Interviewer: How does a binder grip a surface where greasy side chains lie among charged and polar ones? That is the problem at this site on a cupin domain-containing protein from Gammaproteobacteria.

The target sequence: MPVKHIFSFDSLQNQAGQSVTAPAEVMLGGNPVTTDWPAFDSADGRVSIGIWESEEYHKIKQHPNEMEYCYILEGTVRISDKEGNSQEFSQGQAFIVQPGFDGVWESLGKVRKHYIICQCN

The starting nanobody: QVQLVETGGGLVQPGGSLRLSCAASGFDFSDSFVGWARQVPGKGLEWVSYIWYDALIHYQDSVKGRFTISRDNAKSTVYLQMNSLKPEDTAVYYCATLGTEYSESEPKFSWGQGTQVTVSS

Computed backbone of the complex, before any changes:
């Protein structure tokens, strides 16, 4: 039996995810169709938590006023800033995209992650 | 007012070379994202290459090793050197820059008028 006011992420993968097509205006390559499993959205819209999955996926990533925590469940992501610094994160690794980030996200093949997105303005 | 003017297109035999230029004005060129996308007949628009600052450079897999993007900040110009051209490179090539207003659903690219590249078989 589920514990009241506790939500297990494991149950999300048994549900059909929400198919989301990234806007052409941010896409630089790969498959723009991704899958999202929202777990929590705060009433004021400032916090979003869930699971996200993509195939190969390359897009503009700009976070002027929000933070994103990413935990990689599967695959490899390359994050690059506009100054050419790059870092890869694979299964079991986590990172934070801080407010002010300006660069690109690359899913190097299939990627699945937990995310927490918070507005910081 | 953002302006982007492409030059250097033309007709070339397979295996030949062309150098595209994009003269830019009306924005802070040295800090900008600038890139080349192409409209291939019968297909949608696809990104070929981009450069952000002097440092973050990306190429579509089909052009890696054949195309080289560069920029000259003193002339506010971005170049695409295209070597070993193939019939499938035939397209209208557009220069683009990323506008300063950002939203994850509405990043705004500004586009040039395009220059035709035709690789005859």
């Amino acid at each position: 039996m589920p514990v009241k006011h506790i939500f297990s992420f494991d149950s999300l993968q048994n549900q059909a995810g929400q198919s989301v097509t990234a806007p052409a205006e941010v896409m630089l390559g790969g498959n723009p169709v991704t899958t999202d499993w929202p777990a929590f959205d705060s009433a004021d819209g400032r916090v979003s938590i869930g699971i996200w999955e993509s195939e190969e996926y390359h897009k503009i990533k700009q976070h002027p006023n929000e933070m994103e925590y990413c935990y990689i469940l599967e695959g490899t992501v390359r994050i690059s800033d506009k100054e050419g610094n790059s870092q890869e994160f694979s299964q079991g690794q986590a990172f934070i995209v801080q407010p002010g980030f300006d660069g690109v996200w690359e899913s190097l093949g299939k990627v699945r992650k937990h995310y927490i997105i918070c507005q910081c303005n | 007012q953002v302006q982007l003017v492409e030059t250097g297109g033309g007709l070339v035999q397979p295996g030949g070379s062309l150098r595209l230029s994009c003269a830019a004005s009306g924005f802070d060129f040295s800090d900008s994202f600038v890139g080349w996308a192409r409209q291939v007949p019968g297909k949608g628009l696809e990104w070929v290459s981009y450069i952000w600052y002097d440092a973050l450079i990306h190429y579509q897999d089909s052009v890696k090793g054949r195309f080289t993007i560069s920029r000259d900040n003193a002339k506010s110009t971005v170049y695409l050197q295209m070597n070993s051209l193939k019939p499938e490179d035939t397209a209208v090539y557009y220069c683009a820059t990323l506008g300063t207003e950002y939203s994850e659903s509405e990043p705004k690219f500004s586009w040039g008028q395009g220059t035709q590249v035709t690789v005859s078989s």

Designer: Broadly, by covering the greasy parts without burying unpaired charges. All structures and outcomes here are computed, not measured. Numbering runs sequentially along each chain, without an antibody scheme.

Interviewer: The first mutant changes the binder's G to I at position 99 and E to G at 106, CDR3 residues without steady target contacts. What is the effect?

Designer: Predicted affinity increases, making this the parent. Neither new residue holds a contact, so the interface doesn't explain the gain.

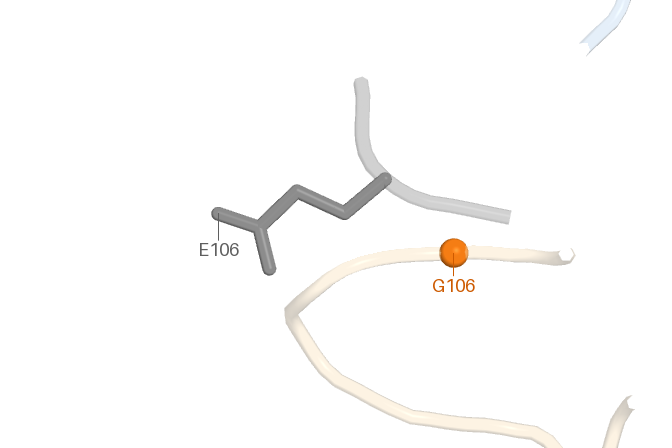
E to G at binder position 106, old side chain gray and new orange, with no target residue (blue elsewhere) near enough to draw. Each close-up shows one of several predicted models, with close polar atoms joined by dashes; a bond that most other predictions lack is treated as absent in the text.

Interviewer: Next, Y to W at 53 in CDR2 and P to L at 107 in CDR3. They rest against target E83 and Q62, respectively. What is expected?

Designer: Binding is likely much impaired, and no reliable pose emerges. Tryptophan adds bulk and losing proline may loosen the loop; either could be responsible.

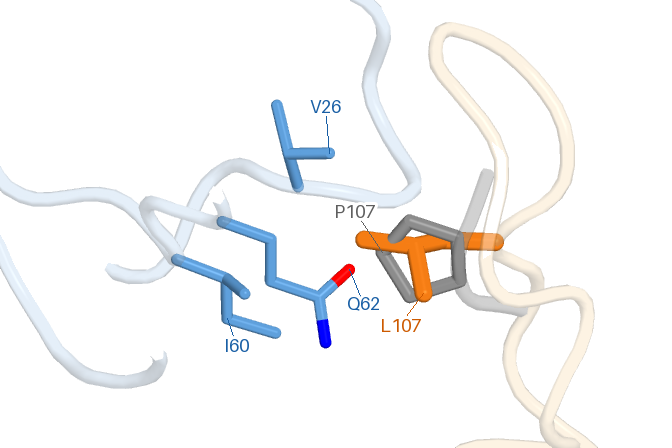
P to L at binder position 107, with target V26, I60 and Q62.

Interviewer: Take F to W at 33 in CDR1 and T to K at 100 in CDR3. The phenylalanine covers target L28 and I60; the threonine grazes Q62. Is that stickier?

Designer: No, far less sticky by prediction, with no dependable placement. The larger ring may not fit that hydrophobic patch, though lysine could also interfere.

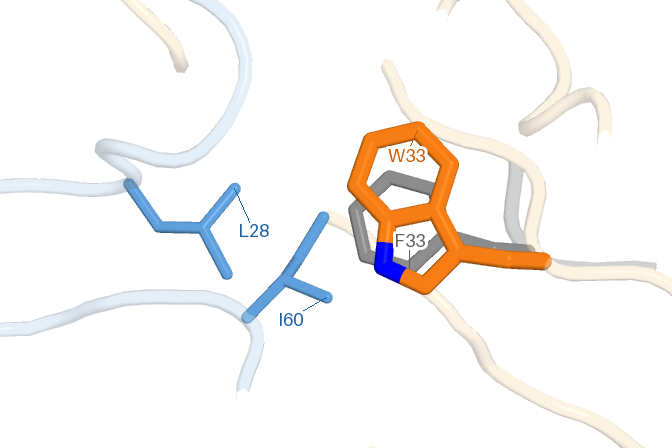
F to W at binder position 33, with target L28 and I60.

Interviewer: Now F to S at 33, L to V at 98 and T to S at 100. Binder L98, in CDR3, shares target I60 with F33. Does this hold on as well?

Designer: No, it is predicted to hold much less well, and its pose is uncertain. All three side chains shrink, plausibly leaving the patch poorly covered.

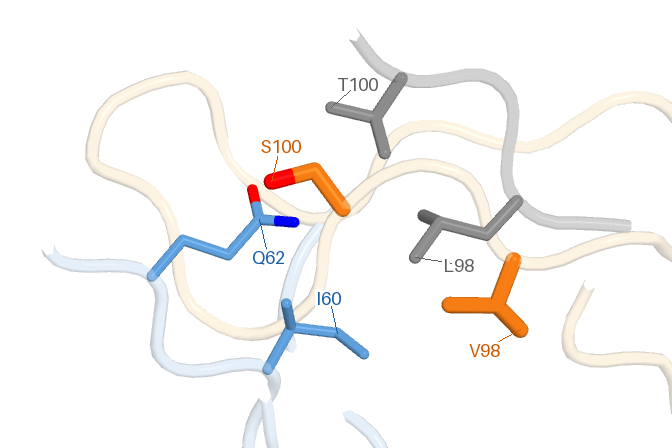
T to S at 100 and L to V at 98, overlaid on the parent's pose, with target I60 and Q62.

Interviewer: Consider D to E at 54 in CDR2 and Y to E at 102 in CDR3. The aspartate has no steady partner; the tyrosine touches target Q62 and hydrogen-bonds to target D102. Could this weaken binding?

Designer: Unlikely; it is predicted to strengthen it, and becomes the parent. Neither glutamate keeps a contact, but binder F109 gains target V26 and L28. That extra packing might outweigh the lost hydrogen bond.

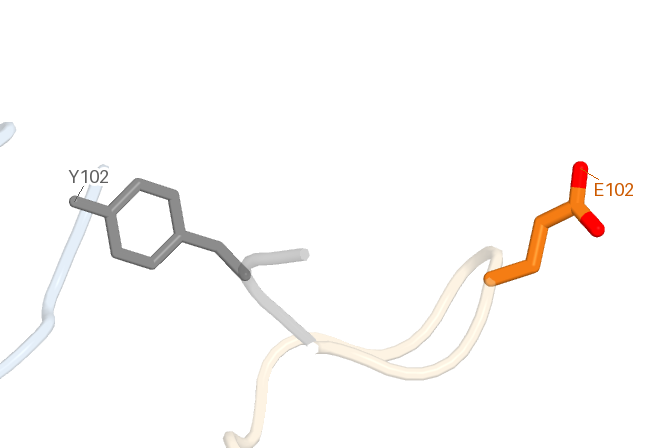
Y to E at binder position 102, the old binder overlaid on the new pose, with no target residue near enough to draw.

Interviewer: Tell me what L to Y at 56 and F to Y at 109 do. The CDR2 leucine meets target S80, K82, G84 and V104; the CDR3 phenylalanine meets E25, V26, L28 and I60.

Designer: They sharply lower predicted affinity, leaving no credible pose. Tyrosine may crowd the leucine's niche, or the hydroxyl at 109 may be costly to bury.

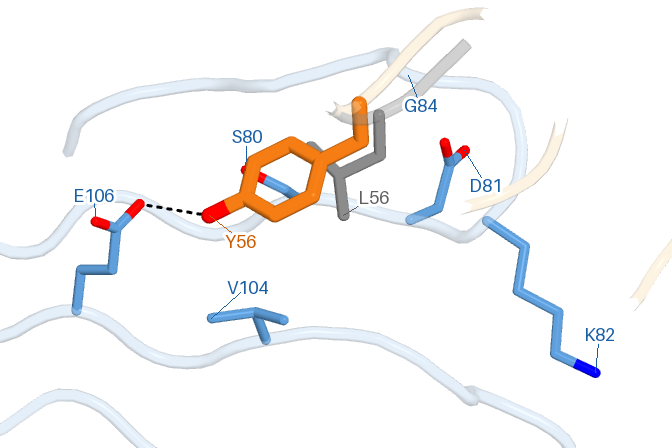
L to Y at binder position 56, with target S80, D81, K82, G84, V104 and E106.

Interviewer: What about Y to G at 53, A to Y at 55 and E to T at 104? The first two, in CDR2, touch target E83; the third, in CDR3, has no steady contact.

Designer: Predicted affinity increases, giving a new parent. Binder Y55 lies against E83, while G53 and T104 have no steady partners. Binder T100 gains a hydrogen bond to target Q62 and Y50 packs against target V104, though L56 loses G84. The relocated ring may fit better, but no mutation is tested alone.

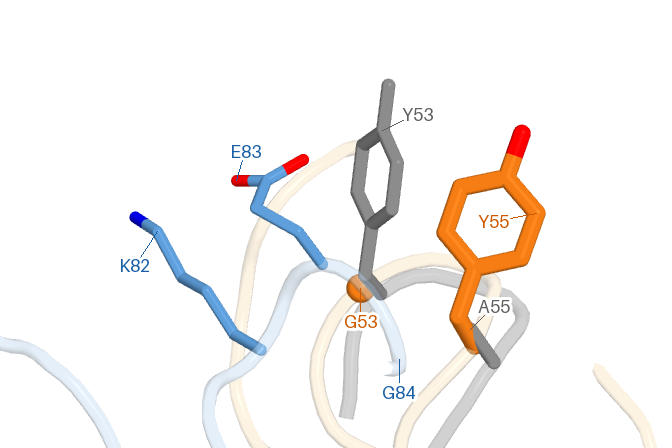
A to Y at 55 and Y to G at 53, with target K82, E83 and G84.

Interviewer: Then Y to K at 50 and L to F at 56. Binder Y50, in CDR2, contacts target L28, H58 and V104, hydrogen-bonding to the histidine. L56 now meets S80, D81, K82 and V104. What do you expect?

Designer: Binding is likely far poorer than the parent's, with no trustworthy pose. Lysine puts charge where a ring covered hydrophobic residues, and phenylalanine may fit badly too.

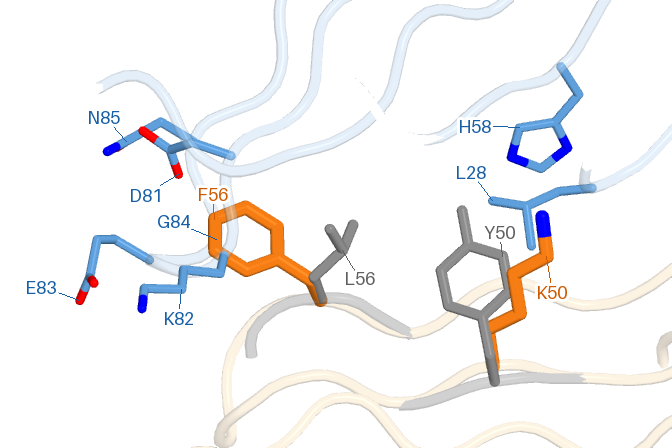
Y to K at 50 and L to F at 56, overlaid on the parent's pose, with target L28, H58 and D81 through N85.

Interviewer: Try Y to E at 55, H to Y at 58 and F to Y at 109. Y55 touches target E83, the binder's CDR2 H58 meets the target's H58, and F109 covers E25, L28 and I60. Stickier?

Designer: No, predicted to be much less sticky, without a settled pose. Glutamate could repel E83, and either new tyrosine might disturb the packing.

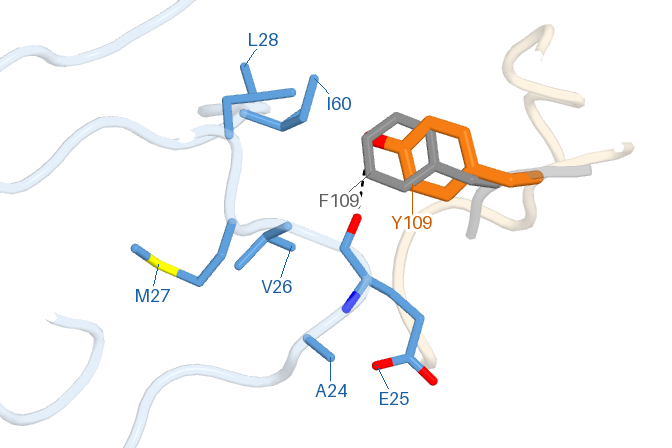
F to Y at binder position 109, with target A24 through L28 and I60.

Interviewer: Now F to E at 33, L to K at 56 and K to V at 108. F33 and L56 cover target I60 and V104, among others; K108, in CDR3, touches E25. Does the grip hold?

Designer: No, the modelled grip is far weaker and the placement unresolved. Charging two hydrophobic contacts probably hurts, as might removing a positive charge beside E25.

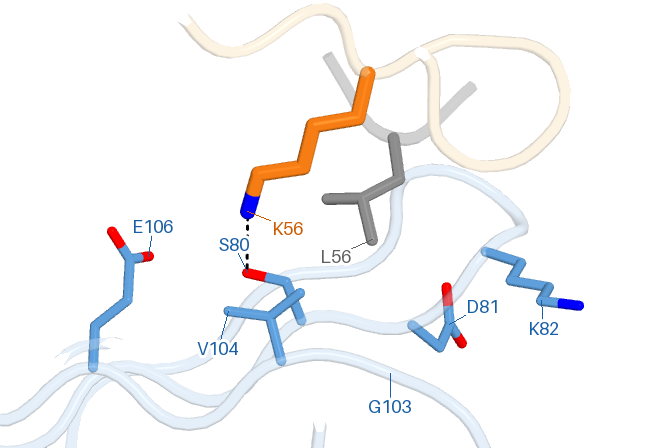
L to K at binder position 56, with target S80, D81, K82, G103, V104 and E106.

Interviewer: Could Y to W at 50 and Y to D at 55 weaken the interaction? These tyrosines hydrogen-bond to target H58 and pack against E83, respectively.

Designer: Yes, the prediction is much weaker. W50 keeps target L28 and V104 but loses H58, and D55 only brushes E83 and G84. Binder P107 gains V26, but L56 loses V104 and the two histidines separate. The missing hydroxyl and an acid near E83 are both suspects.

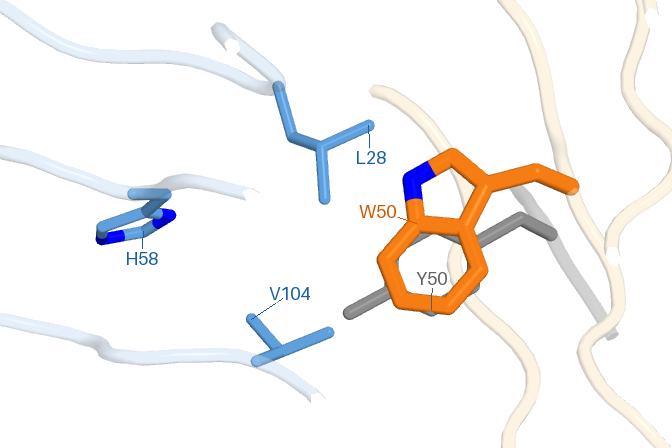
Y to W at binder position 50, with target L28, H58 and V104.

Interviewer: Tell me about F to N at 33 and Y to R at 55, replacing the rings on target L28 and I60, and on E83.

Designer: They greatly lower predicted affinity. N33 hydrogen-bonds to target D102 and R55 still touches E83, but the pose shifts. Binder Y50 loses target H58, and framework W47 moves its hydrogen bond from M27's backbone to E25's. New polar contacts apparently cannot replace the original fit.

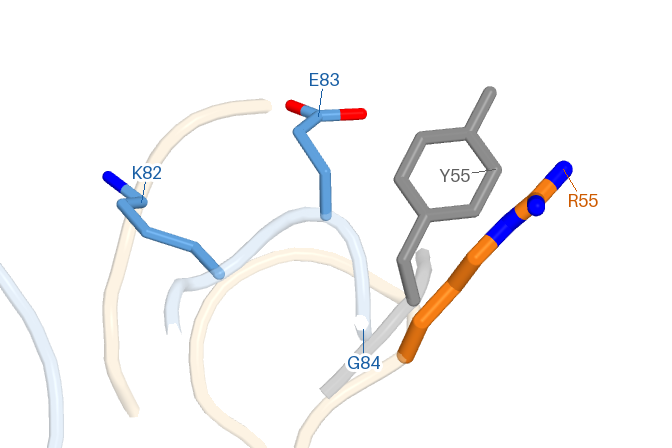
Y to R at binder position 55, with target K82, E83 and G84.

Interviewer: What is the effect of L to F at 56 and L to A at 98, whose leucines contact target V104 and I60, respectively?

Designer: Predicted affinity falls steeply, and no convincing pose remains. Alanine may leave a gap over I60, while phenylalanine may be the wrong shape at 56.

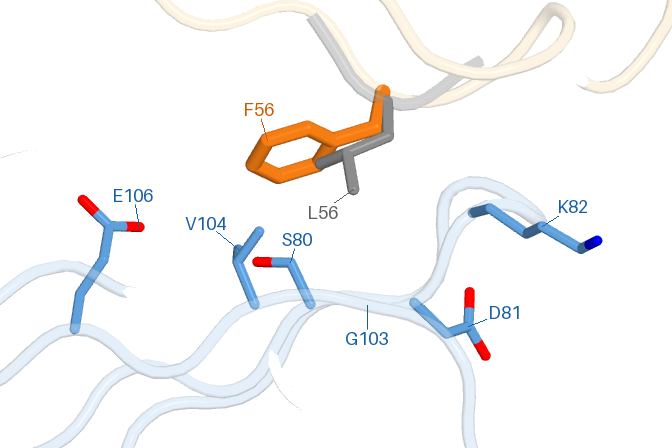
L to F at binder position 56, overlaid on the parent's pose, with target S80, D81, K82, G103, V104 and E106.

Interviewer: And D to E at 31 with L to G at 56? The CDR1 aspartate forms a salt bridge with target K82, which the leucine also touches.

Designer: Binding is likely severely impaired. E31 loses the bridge, and G56 merely skims K82 and G84. Binder P107 gains target Q62, but W52 and T100 lose it, and Y55 leaves E83. Aspartate's length and leucine's bulk may both matter.

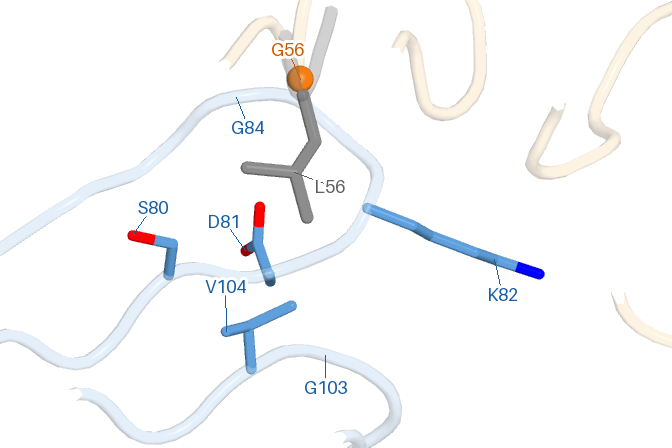
L to G at binder position 56, with target S80, D81, K82, G84, G103 and V104.

Interviewer: Take L to F at 56, H to R at 58 and P to K at 107. The leucine sits between target K82 and V104, the histidine meets target H58, and the proline brushes E25, V26 and Q62. Any stickier?

Designer: No, much less sticky in the prediction, with no clear pose. Every replacement at 56 accompanies a large loss, suggesting leucine fits closely, though other mutations always come along.

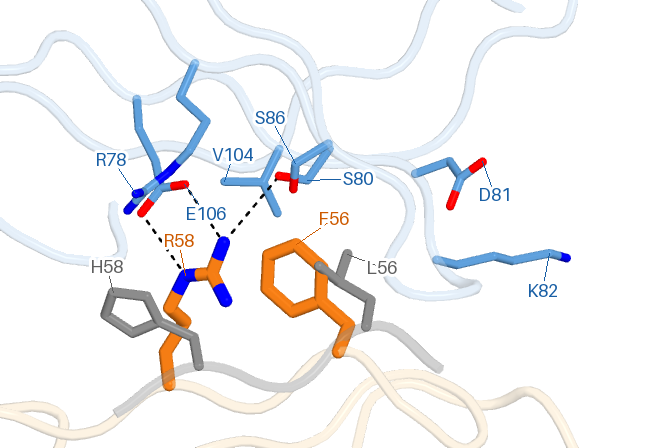
L to F at 56 and H to R at 58, with target R78, S80, D81, K82, S86, V104 and E106.

Interviewer: Which design comes out best?

Designer: The seventh mutant, which also carries the mutations of the first and fifth. It is predicted to bind far better than the start, with moderate confidence in its interface.

Its sequence: QVQLVETGGGLVQPGGSLRLSCAASGFDFSDSFVGWARQVPGKGLEWVSYIWGEYLIHYQDSVKGRFTISRDNAKSTVYLQMNSLKPEDTAVYYCATLITEESTSGPKFSWGQGTQVTVSS

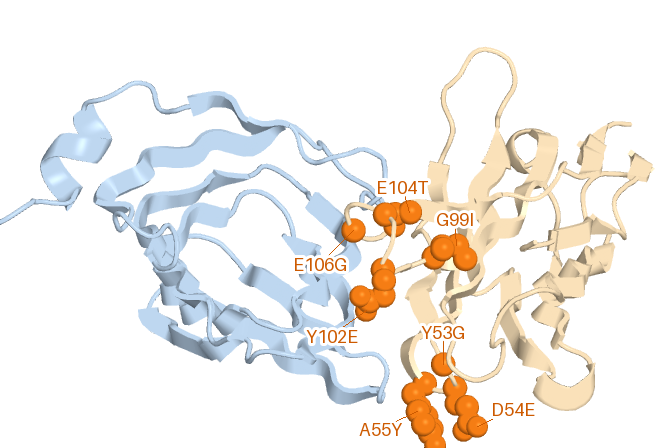
The final complex, target pale blue and binder pale orange, with side chains that differ from the start as orange spheres.

Interviewer: So what does this target want?

Designer: The predictions favor well-fitted hydrophobic cover: binder F33, L98 and F109 over the target's L28 and I60 patch, W52 across I60 and V104, and L56 between K82 and V104. Around that, they favor binder Y50 hydrogen-bonding to target H58, W47 to M27's backbone and T100 to Q62, with D31 pairing with K82. Binder Y55 rests on target E83, K108 on E25, and histidine 58 on its namesake.

The gains come from changing peripheral CDR2 and CDR3 positions. With the caution that mutations come in groups, the predictions argue against resizing or charging binder positions 33, 50 and 56, shrinking 98, adding a hydroxyl at 109, or placing an acid beside target E83.